The target was an HTH hxlR-type domain-containing protein from Nitrososphaerota, with the sequence: MQNIPQLDSKSRKMVQCDVSDIWHVLGRTWSLVILRNLSTNETIRFNELKRLVSGISSTVLSDRLSELESHGLVIKKIYQEIPVRVEYSLTRQARELEEILGDLGQWANKWKPKQKKES

The starting design was a 63-residue minibinder, with the sequence: SMTLQEKLIEAALRLKAIQNFLSTVTDPEANKRANEELAATFRRIIRLLRRIAAGETKGEDDD

The two are predicted to dock like this:
């Protein structure tokens, strides 16, 4: 059985064109700040998260959380209490991604120009 | 002109600066605009990373 390089190239093209990938999701307004606030808390309730993300509506927050969950970045836990308690947290995948974004910032800070700009 | 690496450094610094601003902002209007800028900056970072991965080295006119 032989692997054909054309199949490899076709697979990379399909991944690059997927508009529903995690990069598209994270590029929507509010998504990164939601991720950041989830990363600084082990778990958090919807109304607490809404207060931390000042200016977001409940409808938009719910939509963003559902989208993040469907892409494996957020876990929604429902506790059968009275009243029902719902909590959100990051998956391990998302916590690692937050760490990578932090590393990108540190890398950029290390290599930024230190003096006046040349023009 | 700036290289793609230099543009990536600039965009990453801007992303961090916006995130730092967001950690202290209390005004809802400023918060919303900063979140819009954060998203746009992140999309720019992803575009730059994809161009670098494709073997480009010059950061000319493309956004």
């Amino acid at each position: 059985m032989q692997n054909i390089p054309q199949l490899d190239s076709k697979s990379r093209k399909m991944v690059q064109c997927d508009v529903s990938d995690i990069w598209h999701v994270l590029g929507r307004t509010w998504s990164l700040v939601i991720l950041r606030n989830l990363s600084t808390n082990e778990t958090i309730r919807f109304n607490e998260l809404k207060r931390l993300v000042s200016g977001i509506s409940s409808t938009v927050l719910s939509d963003r959380l559902s989208e993040l969950e469907s892409h494996g970045l957020v876990i929604k836990k429902i506790y059968q209490e009275i009243p029902v308690r719902v909590e959100y947290s990051l998956t391990r995948q998302a916590r690692e991604l937050e760490e990578i974004l932090g590393d990108l910032g540190q890398w950029a800070n290390k290599w930024k120009p230190k003096q006046k700009k040349e023009s | 002109s700036m290289t793609l690496q230099e543009k990536l450094i600039e965009a990453a610094l801007r992303l961090k600066a916006i995130q730092n601003f967001l950690s202290t902002v209390t005004d809802p209007e400023a918060n919303k605009r900063a979140n819009e800028e954060l998203a746009a900056t992140f999309r720019r970072i992803i575009r730059l990373l994809r161009r670098i991965a494709a073997g480009e080295t010059k950061g000319e006119d493309d956004d």

The binder met its site with two helices. Helix 1 laid Q5, L8, I9, A12 and L13 against the target's L104, W107, A108, N109, W111 and K112. Helix 2 mainly covered the target's stretch from D21 to V33, which included a short loop, and also reached target S54. All structures and outcomes described here were computed rather than measured, and remain plausible but untested predictions.

## Mutant 1: A34G

Replacing A34 in the binder's helix 2 with glycine was predicted to improve binding over the starting design. Neither residue made a lasting contact with the target, and glycine usually destabilizes a helix, so the gain had no evident explanation. A34G was carried forward.

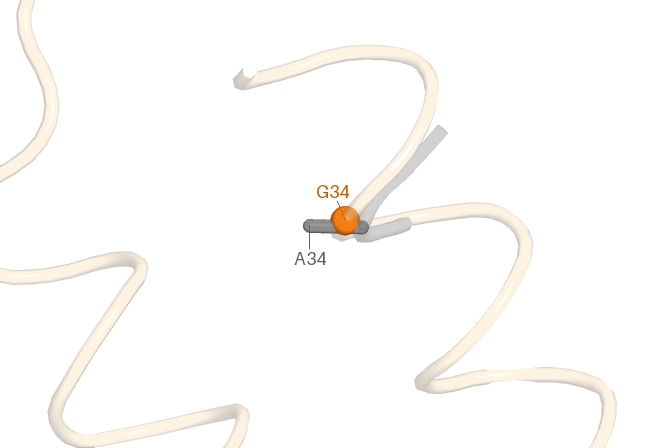
A34G, with the old side chain in gray and the new residue in orange; target residues, blue in the close-ups, are too distant to appear here. Each close-up shows one of several predicted models, with close polar atoms joined by dashes; the description keeps to bonds found in a majority of the models.

## Mutant 2: L8G

The helix 1 substitution L8G ranked far lower than the best design so far. Leucine had rested against the target's W107, whereas the glycine mutant could not be placed reliably on the target. Removing the side chain probably cost both a hydrophobic contact and some helix stability.

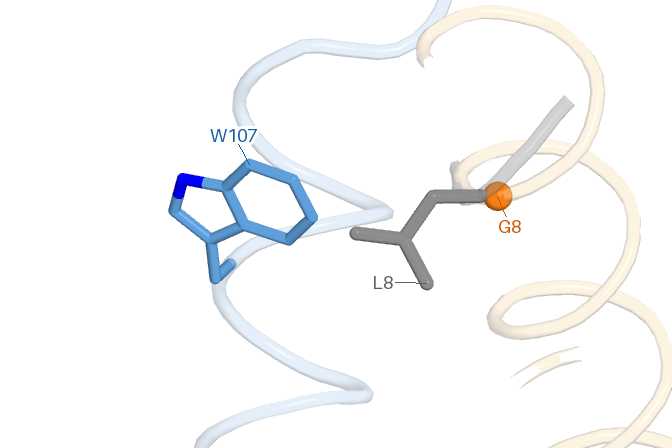
L8G, overlaid on the earlier pose beside target W107.

## Mutant 3: A39S

A39S, in the binder's helix 2, ranked worse. Alanine had only grazed the target's G27, R28 and T29. Serine formed a hydrogen bond to the backbone of G27 and pressed against T29, but these additions brought no net benefit. The space may have been too tight for a larger, more polar group.

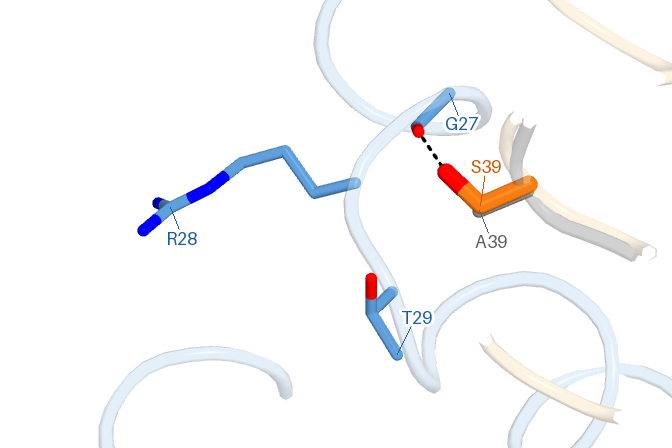
A39S with target G27, R28 and T29.

## Mutant 4: A12P

Proline in place of the binder's A12 was predicted to impair binding severely. Alanine had sat against target L104, and after the substitution no dependable binding arrangement emerged. Proline lacks the backbone hydrogen needed for helical hydrogen bonding, so it probably distorted helix 1 where it faced the target.

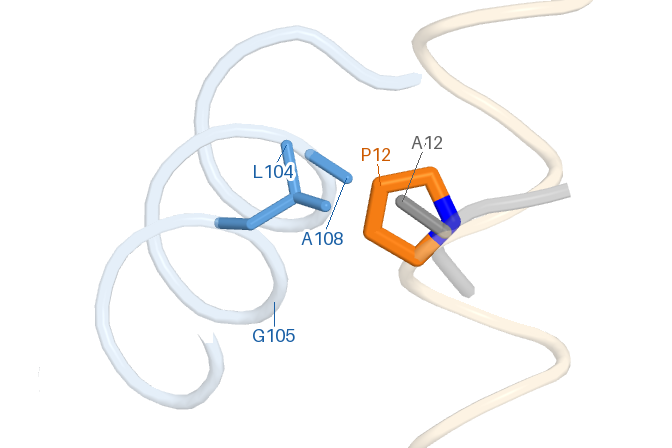
A12P, superimposed on the earlier pose with target L104, G105 and A108.

## Mutant 5: I9H

I9H, in helix 1, ranked far worse. The binder's isoleucine had nestled among target W107, A108, W111 and K112; with histidine, the position of the binder became uncertain. A flat, polar ring was presumably a poor replacement for a branched hydrocarbon in this largely nonpolar patch.

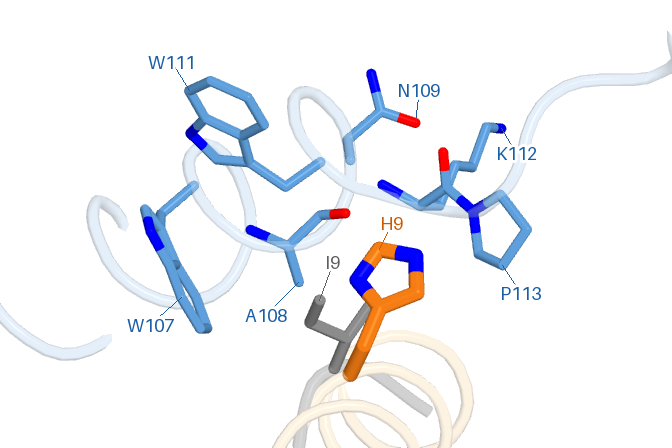
I9H on the earlier pose, with target residues including W107, A108, W111 and K112.

## Mutant 6: A39Q

Glutamine at binder position 39 was expected to reduce affinity sharply. Where alanine had fitted lightly against target residues G27 to T29, A39Q yielded no convincing complex. Together with the milder setback from serine, this suggested that the penalty grew with the size of a polar side chain pushed toward the target's loop.

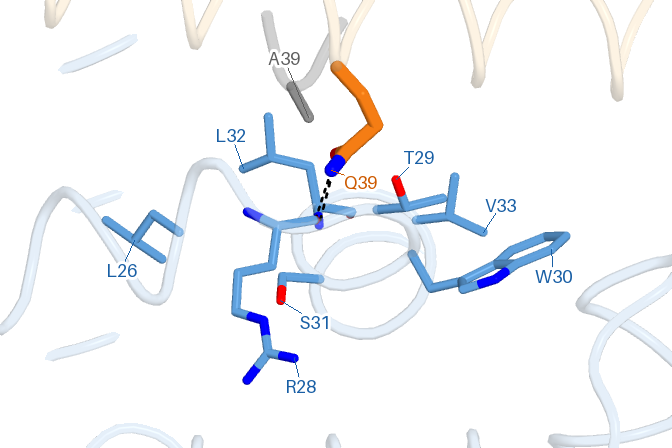
A39Q with target L26 and residues R28 through V33.

## Mutant 7: R43K

The conservative helix 2 substitution R43K ranked lower than the best design so far. Arginine had both touched the target's G27 and donated a hydrogen bond to its backbone. Lysine preserved the touch and the positive charge but lost the bond, suggesting that the reach and geometry of arginine's guanidinium group mattered.

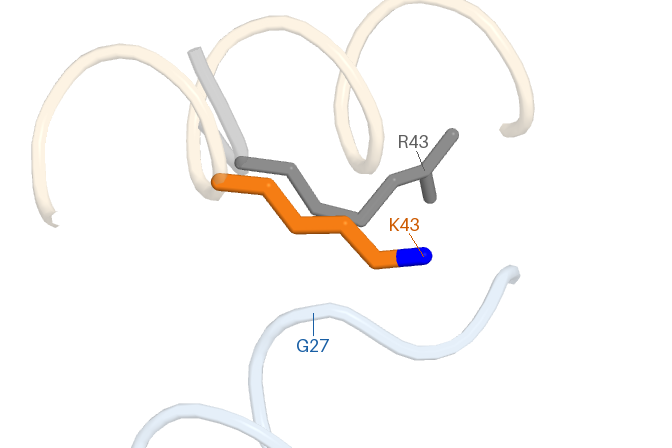
R43K beside target G27.

## Mutant 8: K32I

Exchanging the binder's K32 for isoleucine was expected to enhance affinity. Lysine, near the start of helix 2, had leaned on target W30. Isoleucine kept that contact and also reached target G55. A compact hydrophobic side chain may have suited the tryptophan ring better than a flexible, charged one. K32I joined A34G in the best design so far.

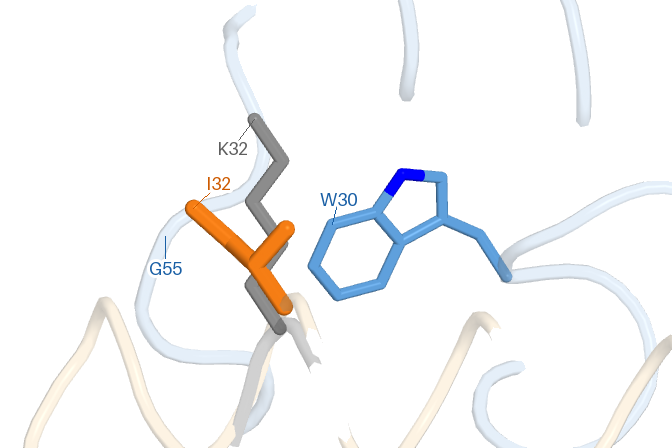
K32I with target W30 and G55.

## Mutant 9: K16E

The charge reversal K16E, in the binder's helix 1, ranked far lower. Lysine had no persistent partner on the target, yet the glutamate mutant had no well-defined binding mode. Direct contacts did not account for this, although altered electrostatics within the binder or across the interface might have contributed.

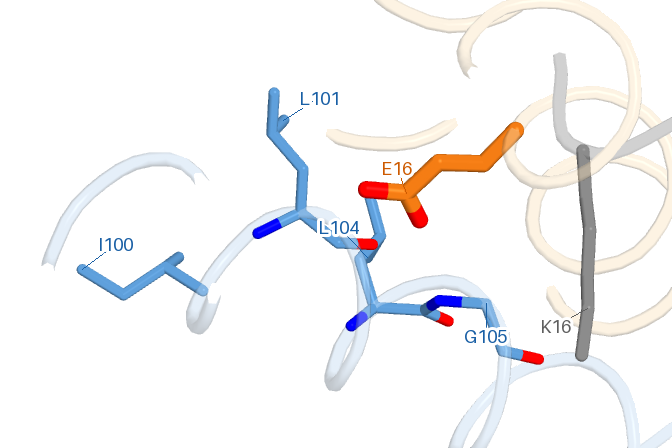
K16E, overlaid on the earlier pose near target I100, L101, L104 and G105.

## Mutant 10: R43V

R43V was predicted to impair binding greatly. Valine still met the target's G27, but could not make arginine's hydrogen bond to the backbone, and the binder shifted on the target. Lysine had lost the same bond at less cost, so length, positive charge or valine's weaker preference for helices probably mattered as well.

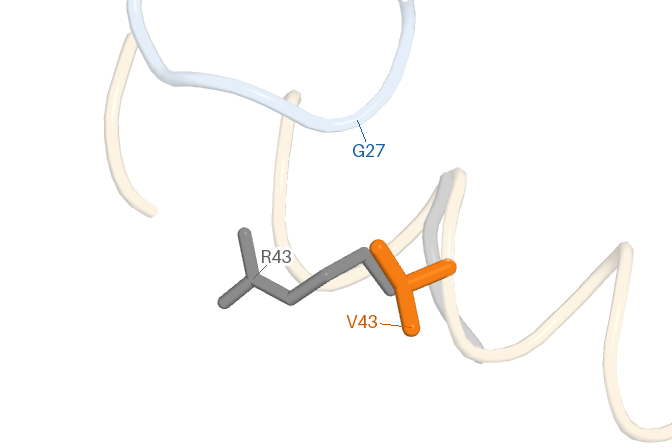
R43V beside target G27.

## Mutant 11: I46R

With I46R, late in the binder's helix 2, the design ranked far worse. Isoleucine had lain against target W23, and the arginine mutant could not be positioned with any certainty. Although the target's acidic D21 was nearby, this spot appeared to favor compact nonpolar packing over a long, charged side chain.

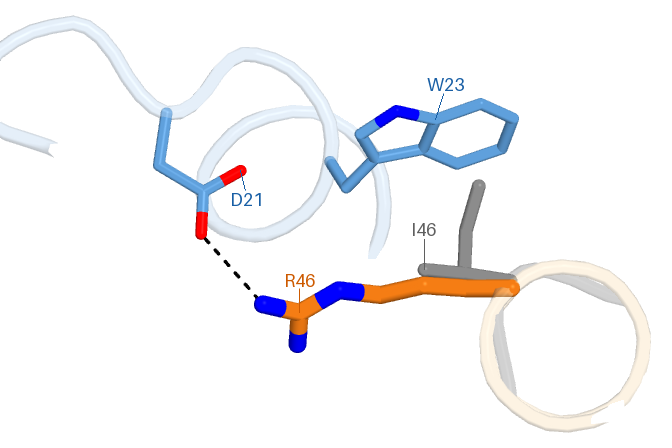
I46R with target D21 and W23.

## Mutant 12: N31S

Shortening the binder's N31 to serine ranked higher. Both residues, early in helix 2, touched target S54 and formed a hydrogen bond to its backbone, while the contact between binder I32 and target G55 disappeared in the mutant. The contacts alone did not explain the gain; perhaps serine made the same bond with less bulk. N31S was retained alongside A34G and K32I.

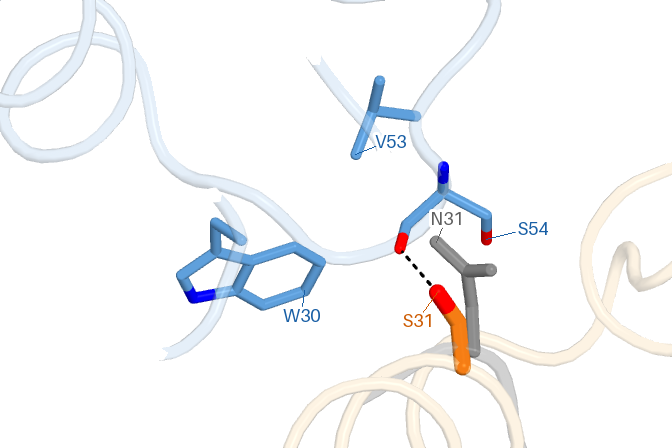
N31S with target W30, V53 and S54.

## Mutant 13: S31M

Changing that new serine to methionine was expected to reduce affinity substantially. Methionine lay against target V53 and S54, and binder K16 gained a contact with target G105. However, the hydrogen bonds to target S54 from binder position 31 and from the backbone of binder T26 were both lost. A small polar residue seemed to allow a close approach that extra nonpolar contact could not replace.

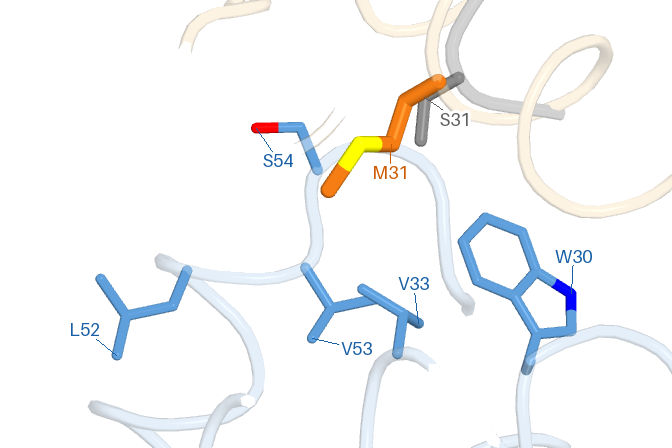
S31M with target W30, V33, L52, V53 and S54.

## Mutant 14: P28N

P28N, at the beginning of the binder's helix 2, ranked far lower. Proline had only brushed target S54 and G55; asparagine made no stable contact, and the binder moved to a different pose. Proline is often favorable in the first turn of a helix, so its contribution may have been to hold the local backbone in shape.

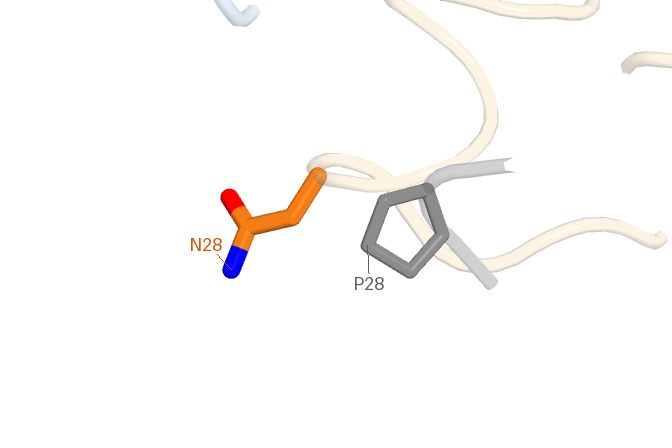
P28N, with the old binder laid onto the new pose and no target residue near enough to draw.

## Mutant 15: F42V

Valine in place of the binder's F42 was predicted to impair binding markedly. From the middle of helix 2, phenylalanine had spanned target W23, L26, G27, L32 and L101. Valine reached only L26 and G27, and a new contact between binder R50 and target W23 did not compensate. The smaller side chain probably left a hydrophobic pocket underfilled.

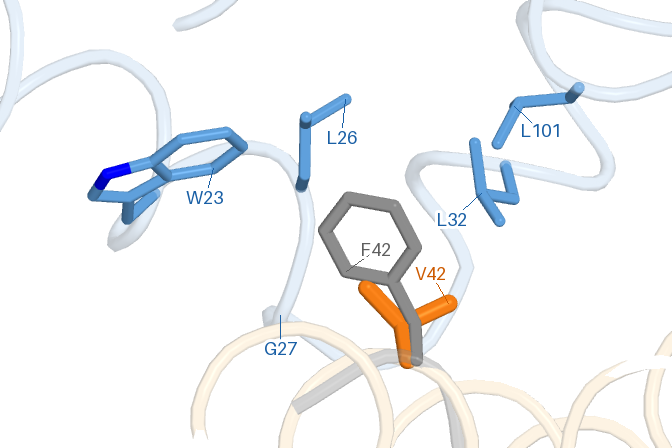
F42V among target W23, L26, G27, L32 and L101.

## Mutant 16: A39D

A39D ranked far worse than the best design so far. Alanine's light contact with target G27, R28 and T29 gave way to a complex with no reliable geometry. Aspartate added bulk and a charge that would be costly to bury. Serine, glutamine and aspartate thus all pointed to a confined position suited to a small nonpolar residue.

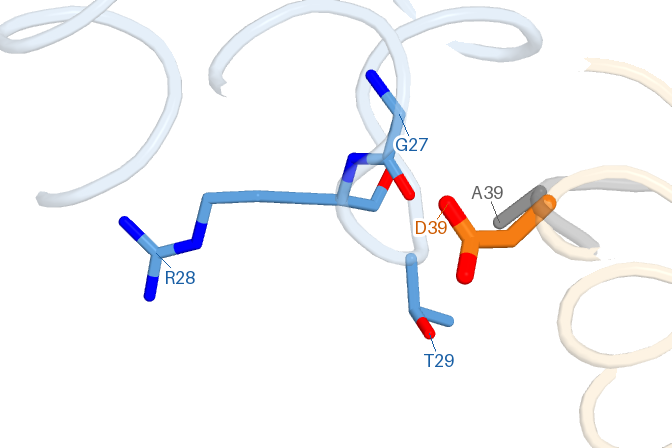
A39D, superimposed on the earlier pose with target G27, R28 and T29.

## Mutant 17: E36D

Trimming the binder's E36 to aspartate ranked lower. Glutamate had scarcely reached target T29, whereas aspartate formed a hydrogen bond to it. As with A39S, an added bond did not ensure a better design. Aspartate's poorer fit to a helical backbone may have outweighed the new interaction in helix 2.

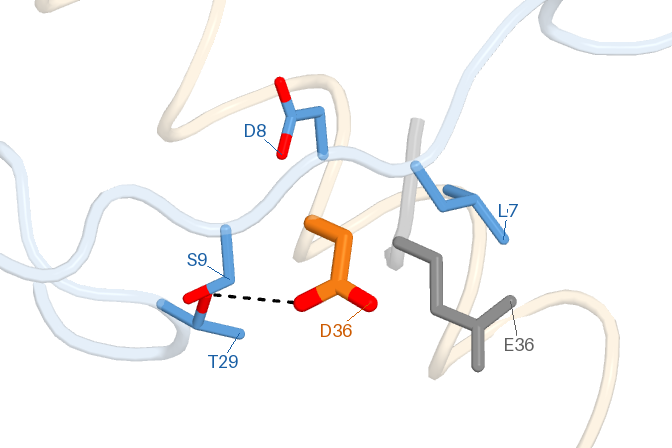
E36D with target L7, D8, S9 and T29.

## Mutant 18: D27Y

D27Y, in the loop between the binder's helices, was expected to reduce affinity greatly. Aspartate had made only marginal contact with target S54, yet the tyrosine mutant found no credible placement. Aspartate just before a helix often caps its exposed backbone, so the substitution may have unsettled the start of helix 2.

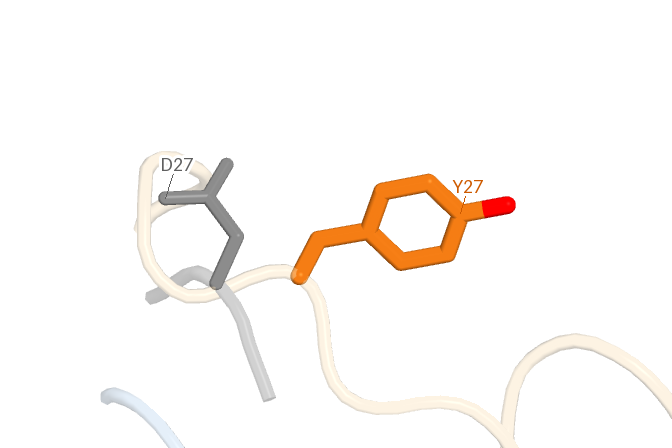
D27Y on the earlier pose, with no target residue close enough to show.

## Mutant 19: Q19P

Proline at the binder's Q19 was predicted to impair binding. Glutamine had formed a hydrogen bond with target R36, which proline hardly touched, although binder K16 gained a contact with target G105. The lost bond and strain in helix 1 were both plausible causes, and this mutant could not separate them.

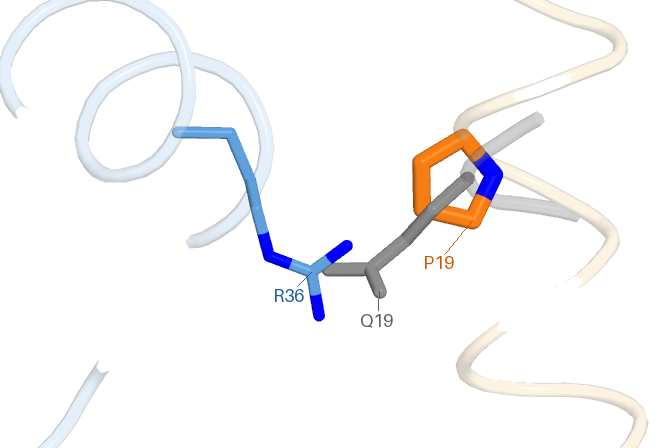
Q19P beside target R36.

## The resulting design and its interface

The best design overall was N31S+K32I+A34G, with the sequence: SMTLQEKLIEAALRLKAIQNFLSTVTDPEASIRGNEELAATFRRIIRLLRRIAAGETKGEDDD

It ranked far higher than the starting design, and its interface was predicted with confidence. All three retained substitutions lay near the start of helix 2.

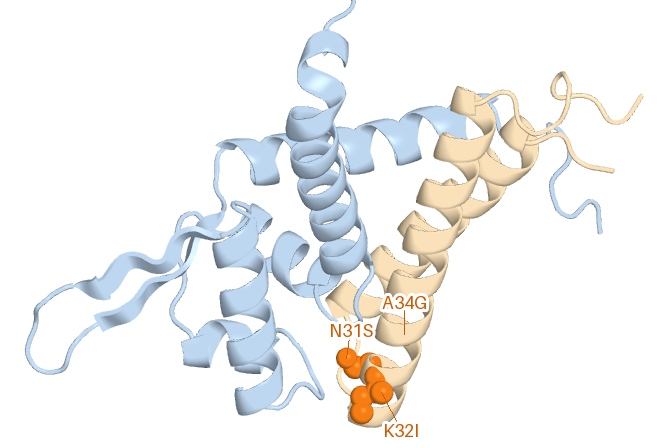
The final complex, with the target in pale blue, the binder in pale orange and the changed residues of N31S+K32I+A34G as orange spheres.

For this target, the predictions favored a binder with a hydrophobic face spread over two intact helices. On helix 1, nonpolar L8, I9, A12 and L13 covered the target's surface from L104 to K112. On helix 2, a large aromatic residue at position 42 filled the space among target W23, L26, G27, L32 and L101, supported by aliphatic I46 on target W23. Isoleucine was preferred to lysine at binder position 32, against target W30. Binder L13, N35, L38 and I45 all made contacts, but were never varied.

Around that face, the predictions favored particular polar groups: a small serine at binder position 31 for the backbone of target S54, arginine at 43 for the backbone of target G27, and glutamine at 19 for target R36. They also preferred alanine at 39, along with the binder's K16, D27, P28, G34 and E36, despite little or no direct contact.

The changes to avoid, on these predictions, were proline within helix 1, smaller or polar replacements for the hydrophobic anchors, larger polar residues at 39, a long nonpolar residue at 31, and disturbance of the turn into helix 2. An extra hydrogen bond was not enough to recommend a substitution, since both new bonds to the target's G27 to T29 segment came with a lower rank.